Scientist: The target is a bacterial HigB family toxin from a type II toxin-antitoxin system: MHIISWAKIRDFVDQHPTSLGSMRTWFDCLESRMYKDFNDLRTIFPSVDRVRLKSGQDRYVFNVAGNNYRIICGIHFNRGKVYIRFVLTHAEYDKGAWKHE

The starting design is an 86-residue minibinder: SEEEKIAEKLFKQLSYEIKQFEKKLKKKGLFKNQPIVEVFKKILRKYFKEFKRLEKKSPEALIILASDLKGFKEHFKEAKRQILNQ

This is the structural model for those sequences.
């Protein structure tokens, strides 16, 4: 998949330096192949969730470094593109602000 | 150097663990999950190539690589647990 973009990960890592290795591995796993659909994605990312927003848009919620971090993405499987919307700590994710964007 | 020898042992250990995980997936008939093995092999090979390129150039680069390997090991361990204990 083509991930847009590493810059959001880098900005998060600058504030959370110990996250680098886990974020790099997540990025590389997702970049390493094309994924056909959500079920295909789950064969590599067993804990990924799909959440439908009120707008009708789907968001894909990845756990990184166990439950420490969440990455929230829009995914266009047919175009092979992943858009990073948010990179959050567990606490930031629980506040739910990402649902309103 | 001693750091380089330690890193090479870790790469060998992780490669072995991935092969053992592949055998366990086949034994359990978890064929839909076989692609995860190829992903892990590909990423470990990428990190090994980076290690060989950087091992004599920069101590900072080796620290970053050690962080990458720790992240890889943590991701591999968690994915393995979830798939085998489903």
């Amino acid at each position: 998949m083509h991930i847009i973009s590493w810059a959001k990960i880098r900005d998060f890592v600058d504030q959370h330096p110990t996250s680098l290795g886990s974020m790099r591995t997540w990025f590389d796993c997702l970049e390493s192949r094309m994924y056909k659909d959500f079920n295909d994605l789950r064969t590599i990312f067993p804990s990924v969730d799909r959440v439908r927003l009120k707008s009708g848009q789907d968001r894909y919620v990845f756990n990184v470094a166990g439950n420490n971090y969440r990455i929230i993405c829009g995914i266009h499987f047919n175009r092979g593109k992943v858009y990073i919307r948010f990179v959050l700590t567990h606490a930031e994710y629980d506040k739910g602000a990402w649902k309103h964007e | 150097s001693e750091e380089e020898k330690i890193a090479e042992k870790l790469f060998k250990q992780l490669s072995y663990e991935i092969k053992q995980f592949e055998k366990k997936l086949k034994k359990k008939g978890l064929f839909k999950n076989q692609p995860i093995v190829e992903v892990f092999k590909k990423i470990l090979r990428k990190y090994f190539k980076e290690f060989k390129r950087l091992e004599k150039k920069s101590p900072e680069a080796l620290i970053i690589l050690a962080s990458d390997l720790k992240g890889f090991k943590e991701h591999f361990k968690e994915a393995k647990r979830q798939i085998l204990n489903q």

Where do they meet?

Colleague: The binder's second and third helices cover a partly helical patch of the target, including Arg24, Thr25, Asp28, Cys29 and Ile44, with Phe45 and Pro46 in a loop. All structures and outcomes here are computed, not measured. Each variant is compared with the best design so far, the template.

Scientist: Take F72V+E74K. Binder Phe72 hydrogen-bonds through its backbone to target Thr25, and Glu74 bonds to target Ser22.

Colleague: The pair comes out behind in the prediction. Val72 rests against Thr25, Lys74 only grazes target Ala65 and Gly66, and both hydrogen bonds disappear. Either loss could matter.

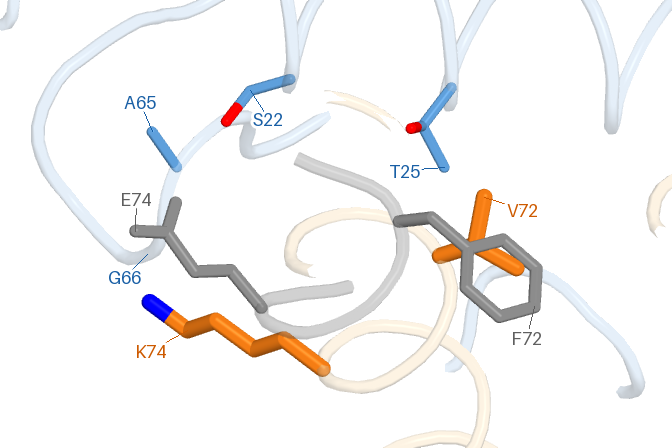
F72V+E74K near target Ser22 and Thr25, with old side chains gray, new ones orange and target residues blue. Only one of the repeated predictions is pictured each time, with dashes for its possible hydrogen bonds; the text follows the consensus of the predictions, so the two can differ.

Scientist: What about G71N? That third-helix glycine just brushes target Gly21, Ser22 and Thr25.

Colleague: It comes out behind, with no reliable placement of the binder. The helix may lie too close to the target there to admit asparagine.

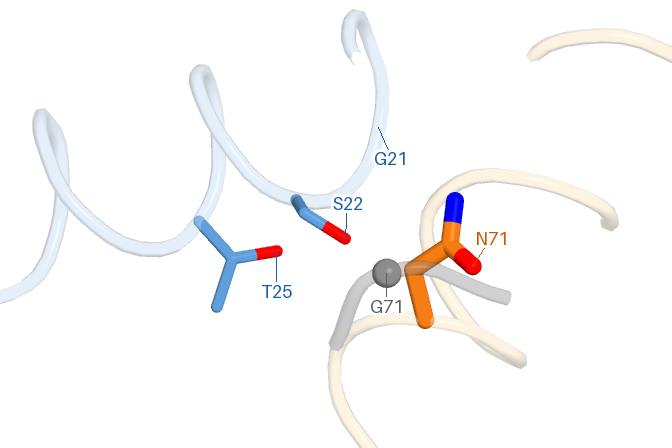
G71N beside target Gly21, Ser22 and Thr25.

Scientist: And I43L+I83N? Binder Ile43 lies against target Asp28 and Cys29, and Ile83 against target Pro46.

Colleague: The prediction puts it far behind, and the binding mode is uncertain. Leucine changes the shape of one nonpolar contact and asparagine makes the other polar, but their effects can't be separated.

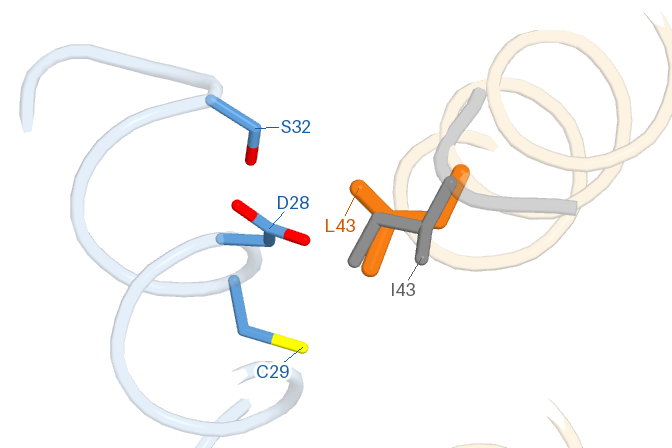
I43L with target Asp28, Cys29 and Ser32.

Scientist: In I36L+Y47E, binder Ile36 starts against target Ile44, and Tyr47 hydrogen-bonds to target Asp28.

Colleague: This one falls behind. Leu36 keeps the Ile44 contact, but Glu47 sets a negative charge beside Asp28. Repulsion replacing a hydrogen bond is the likelier cause.

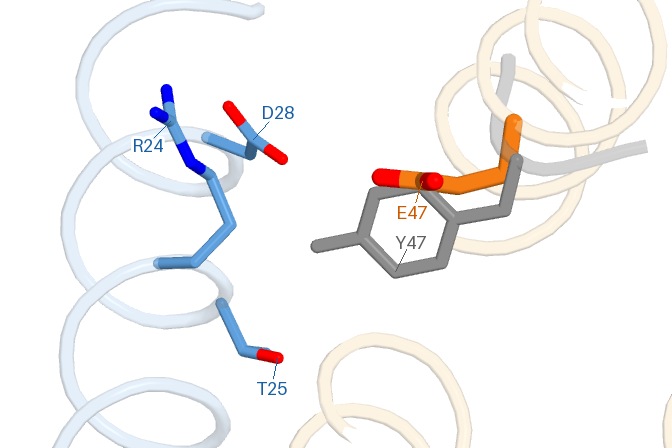
Y47E facing target Arg24, Thr25 and Asp28.

Scientist: How does Q20E+D68N fare? Gln20, in the first helix, has no lasting target contact, while Asp68 forms a salt bridge with target Arg24.

Colleague: It comes out ahead in the prediction and becomes the template. Glu20 stays off the target, and neutral Asn68 rests against Arg24. That salt bridge seems dispensable, though the contacts don't explain the gain.

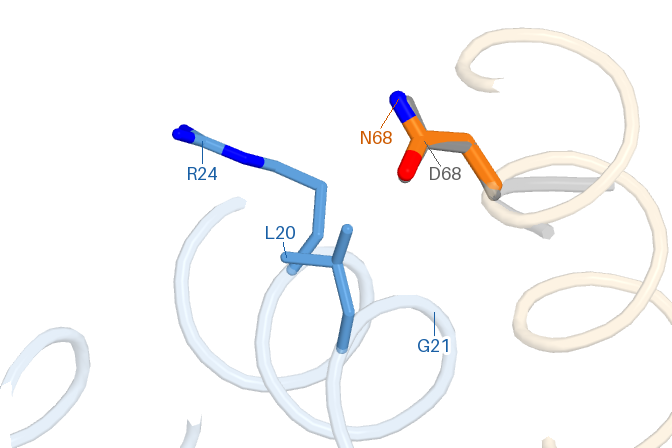
D68N near target Leu20, Gly21 and Arg24.

Scientist: Then Q34L+H75F? Binder Gln34 makes no regular contact, and His75 sits against target Thr25 and Phe45.

Colleague: The prediction has it ahead, so both swaps carry forward. Leu34 remains clear of the target, while Phe75 keeps the histidine's partners and reaches target Cys29. A nonpolar ring plausibly suits this largely hydrophobic spot, although Leu34 could contribute indirectly.

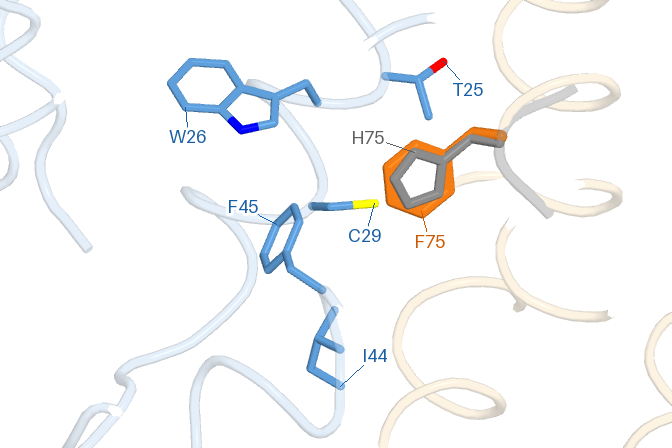
H75F among target Thr25, Trp26, Cys29, Ile44 and Phe45.

Scientist: What does I43Y do? The binder's isoleucine touches target Asp28 and Cys29.

Colleague: It lands far behind. Tyr43 touches Asp28 and hydrogen-bonds to target Thr25, but both it and binder Phe75 lose Cys29. The large ring probably holds the surfaces apart, which a new hydrogen bond doesn't repay.

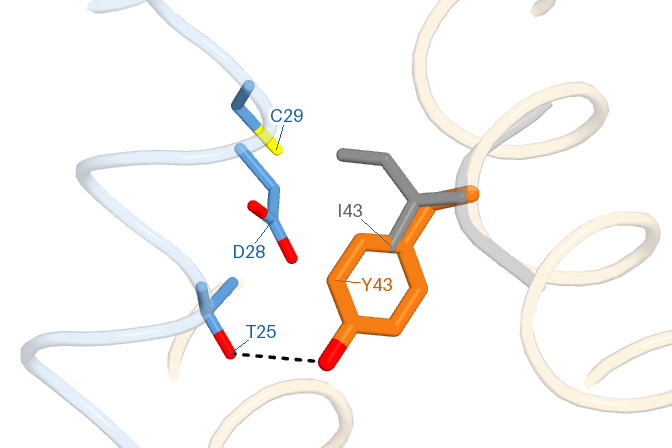
I43Y against target Thr25, Asp28 and Cys29.

Scientist: Consider I36V+F75W. Binder Ile36 meets target Ile44, and Phe75 meets target Thr25, Cys29 and Phe45.

Colleague: Together they come out behind. Both new residues keep those partners, and binder Val39 gains Ile44, so the contacts offer no clear reason. Tryptophan may be too bulky, or valine too short.

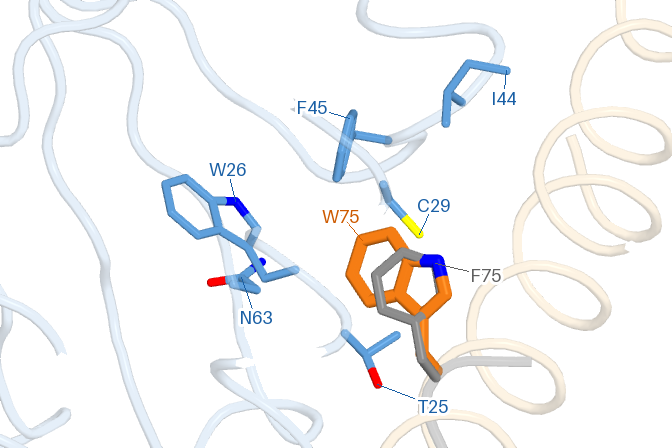
F75W among target Thr25, Cys29, Ile44 and Phe45.

Scientist: And N33Q+F75N? Binder Asn33 skims target Thr43, and Phe75 covers that same Thr25, Cys29 and Phe45 patch.

Colleague: That variant trails the template. Gln33 still skims Thr43. Asn75 keeps Thr25 and bonds to the backbone of target Ser22, but gives up Cys29 and Phe45. Losing that hydrophobic cover probably hurts.

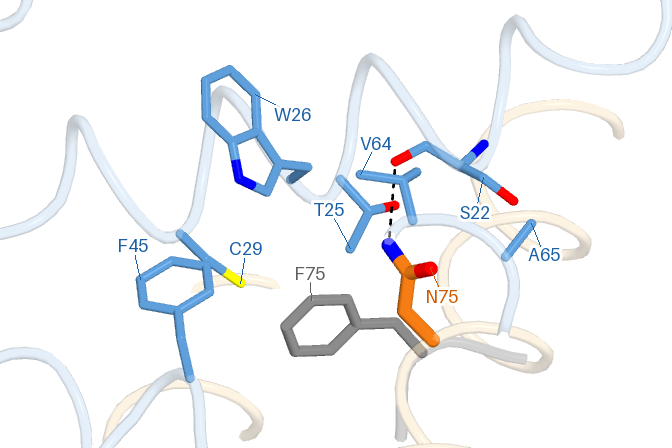
F75N with target Ser22, Thr25, Cys29 and Phe45.

Scientist: What about K32R+N68H? Binder Lys32 hardly reaches target Thr43, and Asn68 leans on target Arg24.

Colleague: It comes out about level, and the template stays. Both contacts persist, and binder Ser67 gains a hydrogen bond to the backbone of target Gly21. These positions seem to tolerate similar side chains.

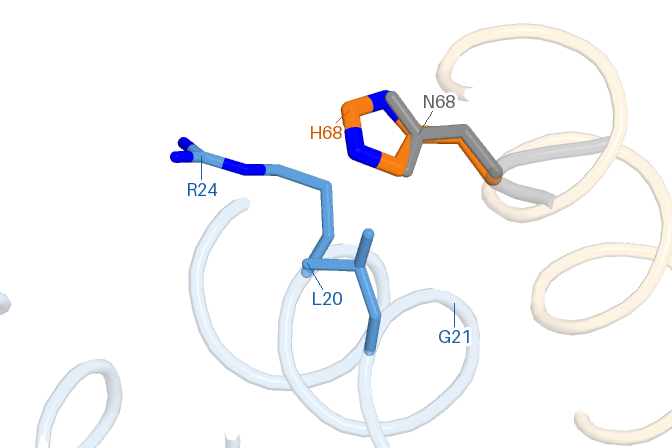
N68H near target Leu20, Gly21 and Arg24.

Scientist: How about I43V, at the binder's contact with target Asp28 and Cys29?

Colleague: Valine comes out ahead in the prediction and joins the template. It keeps both partners. Binder Val39 also reaches target Ile44, and Lys46 settles against Asp28 and forms a salt bridge with target Glu31. Removing a methyl group probably lets the second helix sit closer.

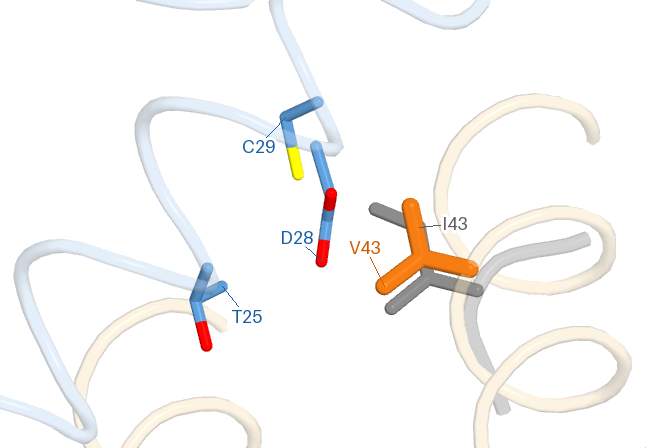
I43V beside target Thr25, Asp28 and Cys29.

Scientist: Now N33L+F75R. In this template, binder Asn33 hydrogen-bonds to the backbone of target Thr43, and Phe75 touches target Thr25, Cys29 and Phe45.

Colleague: The prediction leaves it far behind. Leu33 loses its contact. Arg75 bonds to the backbone of target Asn63 but misses Cys29, and binder Glu50 loses a salt bridge with target Arg24. A charge in the hydrophobic patch is probably costly, and the missing Asn33 bond may add to it.

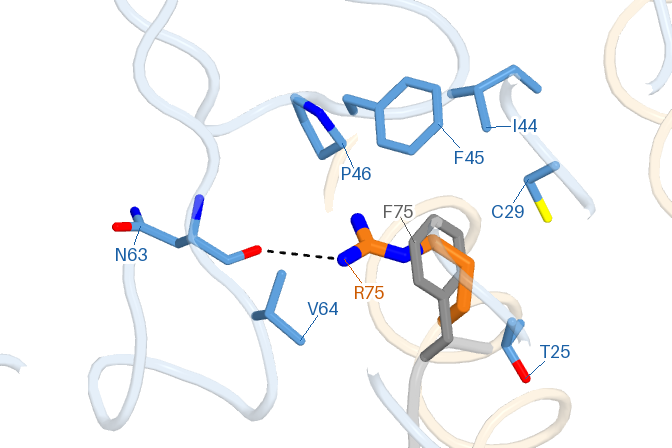
F75R among target Thr25, Cys29, Phe45 and Asn63.

Scientist: And V43I+Y47K? Binder Val43 touches target Asp28 and Cys29, while Tyr47 lies along target Arg24 and Asp28, hydrogen-bonding to the latter.

Colleague: It comes out behind. Ile43 keeps the same partners, and Lys47 forms a salt bridge with Asp28, but binder Lys46 loses its own. The lysines may compete, and restoring isoleucine presumably undoes the earlier gain.

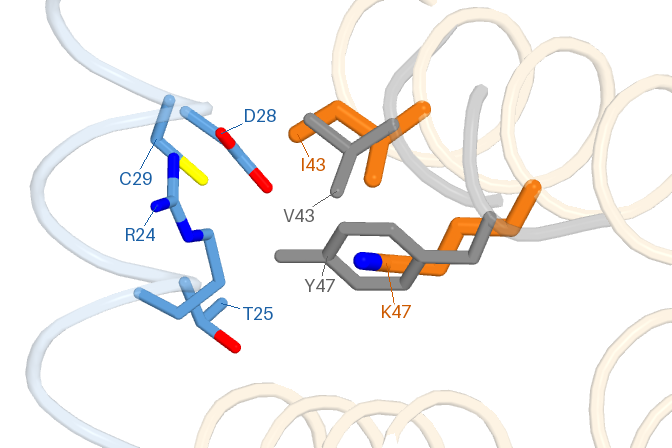
V43I+Y47K with target Arg24, Thr25, Asp28 and Cys29.

Scientist: Take V39W+K46L. Binder Val39 nestles among target Cys29, Arg33 and Ile44, and Lys46 pairs with target Asp28 and Glu31.

Colleague: Far behind is where the prediction puts it, without a trustworthy arrangement of the complex. Tryptophan may overfill the valine's space, and leucine cannot form salt bridges. Either could be enough.

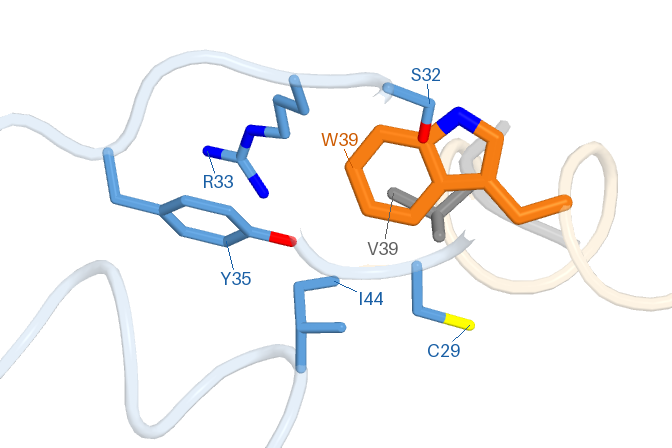
V39W among target Cys29, Ser32, Arg33, Tyr35 and Ile44.

Scientist: What happens with Y47R+G71H? Binder Tyr47 contacts target Arg24 and Asp28, and Gly71 lightly touches target Gly21, Ser22 and Thr25.

Colleague: It too comes out far behind. Arg47 pairs with Asp28 but brings positive charge near Arg24. His71 presses on Gly21, while binder Asn68 loses Arg24 and Phe72 loses its bond to Thr25. Repulsion and crowding may both contribute.

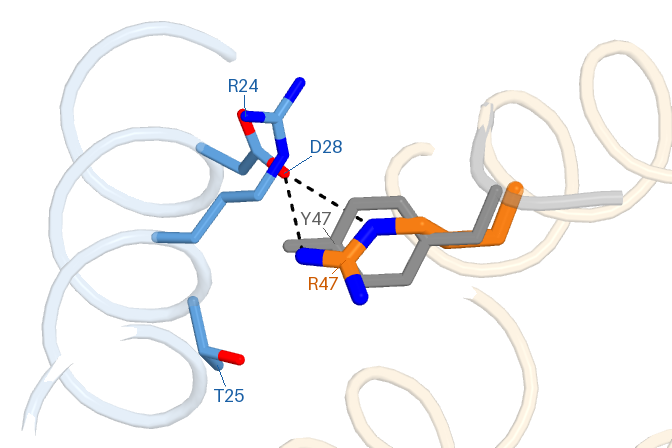
Y47R facing target Arg24, Thr25 and Asp28.

Scientist: And F40L+K77Q? Neither binder residue, in the second and third helices respectively, stays in contact with the target.

Colleague: The pair comes out ahead in the prediction and becomes the template. Neither new residue engages the target, so the contacts don't explain it. An effect on the binder's own packing or charge is possible.

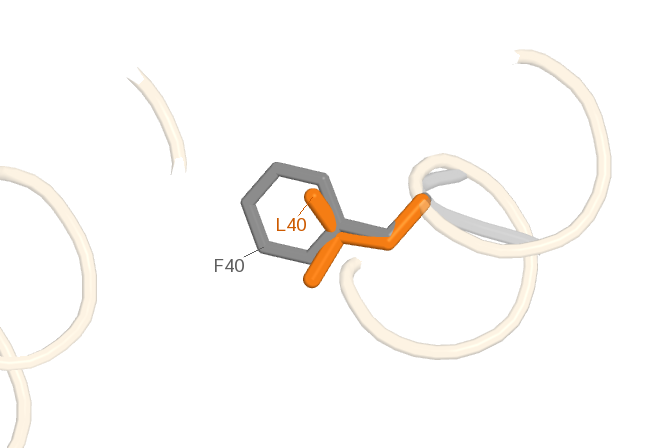
F40L, with no target residue close enough to draw.

Scientist: How does N33G+R45K do? Binder Asn33 bonds to the backbone of target Thr43, and Arg45 has no consistent partner.

Colleague: It falls behind. Neither new residue holds a contact, and binder Lys42 loses its hydrogen bond to the backbone of target Ser32. Glycine removes the bonding side chain and may also loosen the helix.

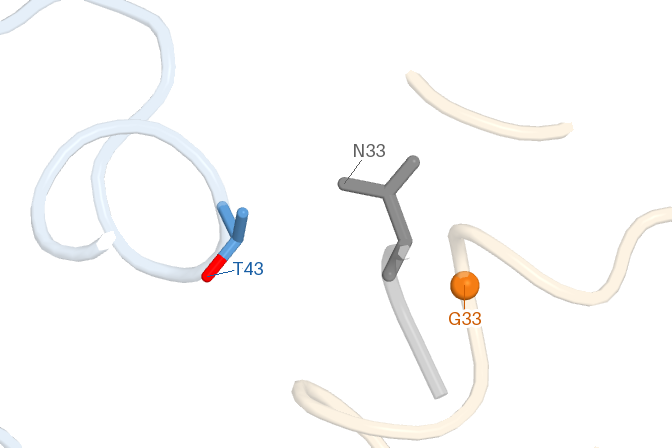
N33G near target Thr43.

Scientist: And K46N+I83V? Binder Lys46 bridges to target Asp28 and Glu31, despite the nearby positive Arg24, and Ile83 rests on target Pro46.

Colleague: That comes out far behind in the prediction. Asn46 loses hold of the target, Val83 only brushes Pro46, and binder Tyr47 no longer lies against Asp28. The lost salt bridges are the likeliest cause, though the shorter valine may share the blame.

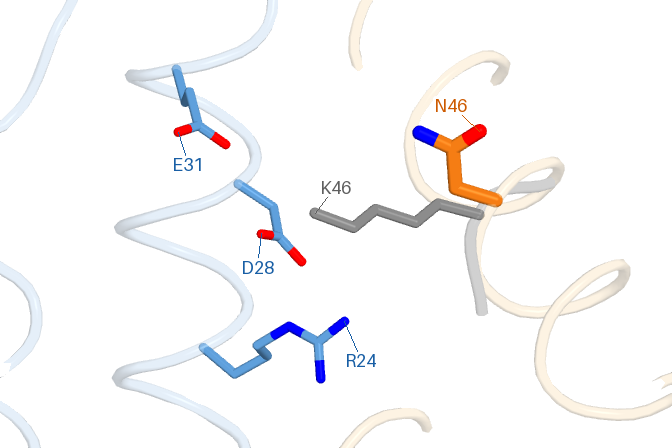
K46N with target Arg24, Asp28 and Glu31.

Scientist: Which design is best overall?

Colleague: The one carrying Q20E+Q34L+F40L+I43V+D68N+H75F+K77Q. It comes out far ahead of the start, with a confidently predicted interface: SEEEKIAEKLFKQLSYEIKEFEKKLKKKGLFKNLPIVEVLKKVLRKYFKEFKRLEKKSPEALIILASNLKGFKEFFQEAKRQILNQ

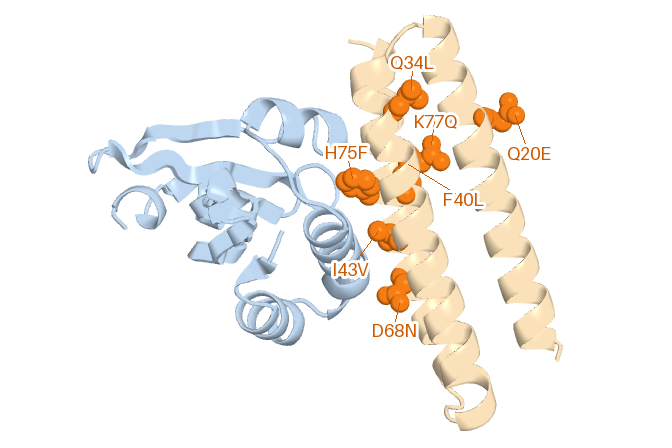
The whole final complex, with the target pale blue, the binder pale orange and side chains that differ from the start as orange spheres.

Scientist: So what does this target want from a binder?

Colleague: The predictions favor a snug nonpolar center: binder Val39 and Val43 around target Cys29, and Phe75 over Thr25, Cys29 and Phe45. Binder Ile36 and Ile83 extend it to target Ile44 and Pro46.

Around that center, they favor positive Lys46 facing target Asp28 and Glu31, and neutral, hydrogen-bonding Tyr47 between Arg24 and Asp28. Binder Glu50 pairs with Arg24, so position 68 can be neutral. Binder Asn33, Lys42, Phe72 and Glu74 supply further hydrogen bonds.

They disfavor bulk at binder positions 39 and 43, replacing Gly71, either charge at 47, an uncharged residue at 46, and polar or charged residues at 75. Most of that rests on paired swaps. Position 43 has the clearest evidence, with valine ahead of isoleucine and tyrosine far behind.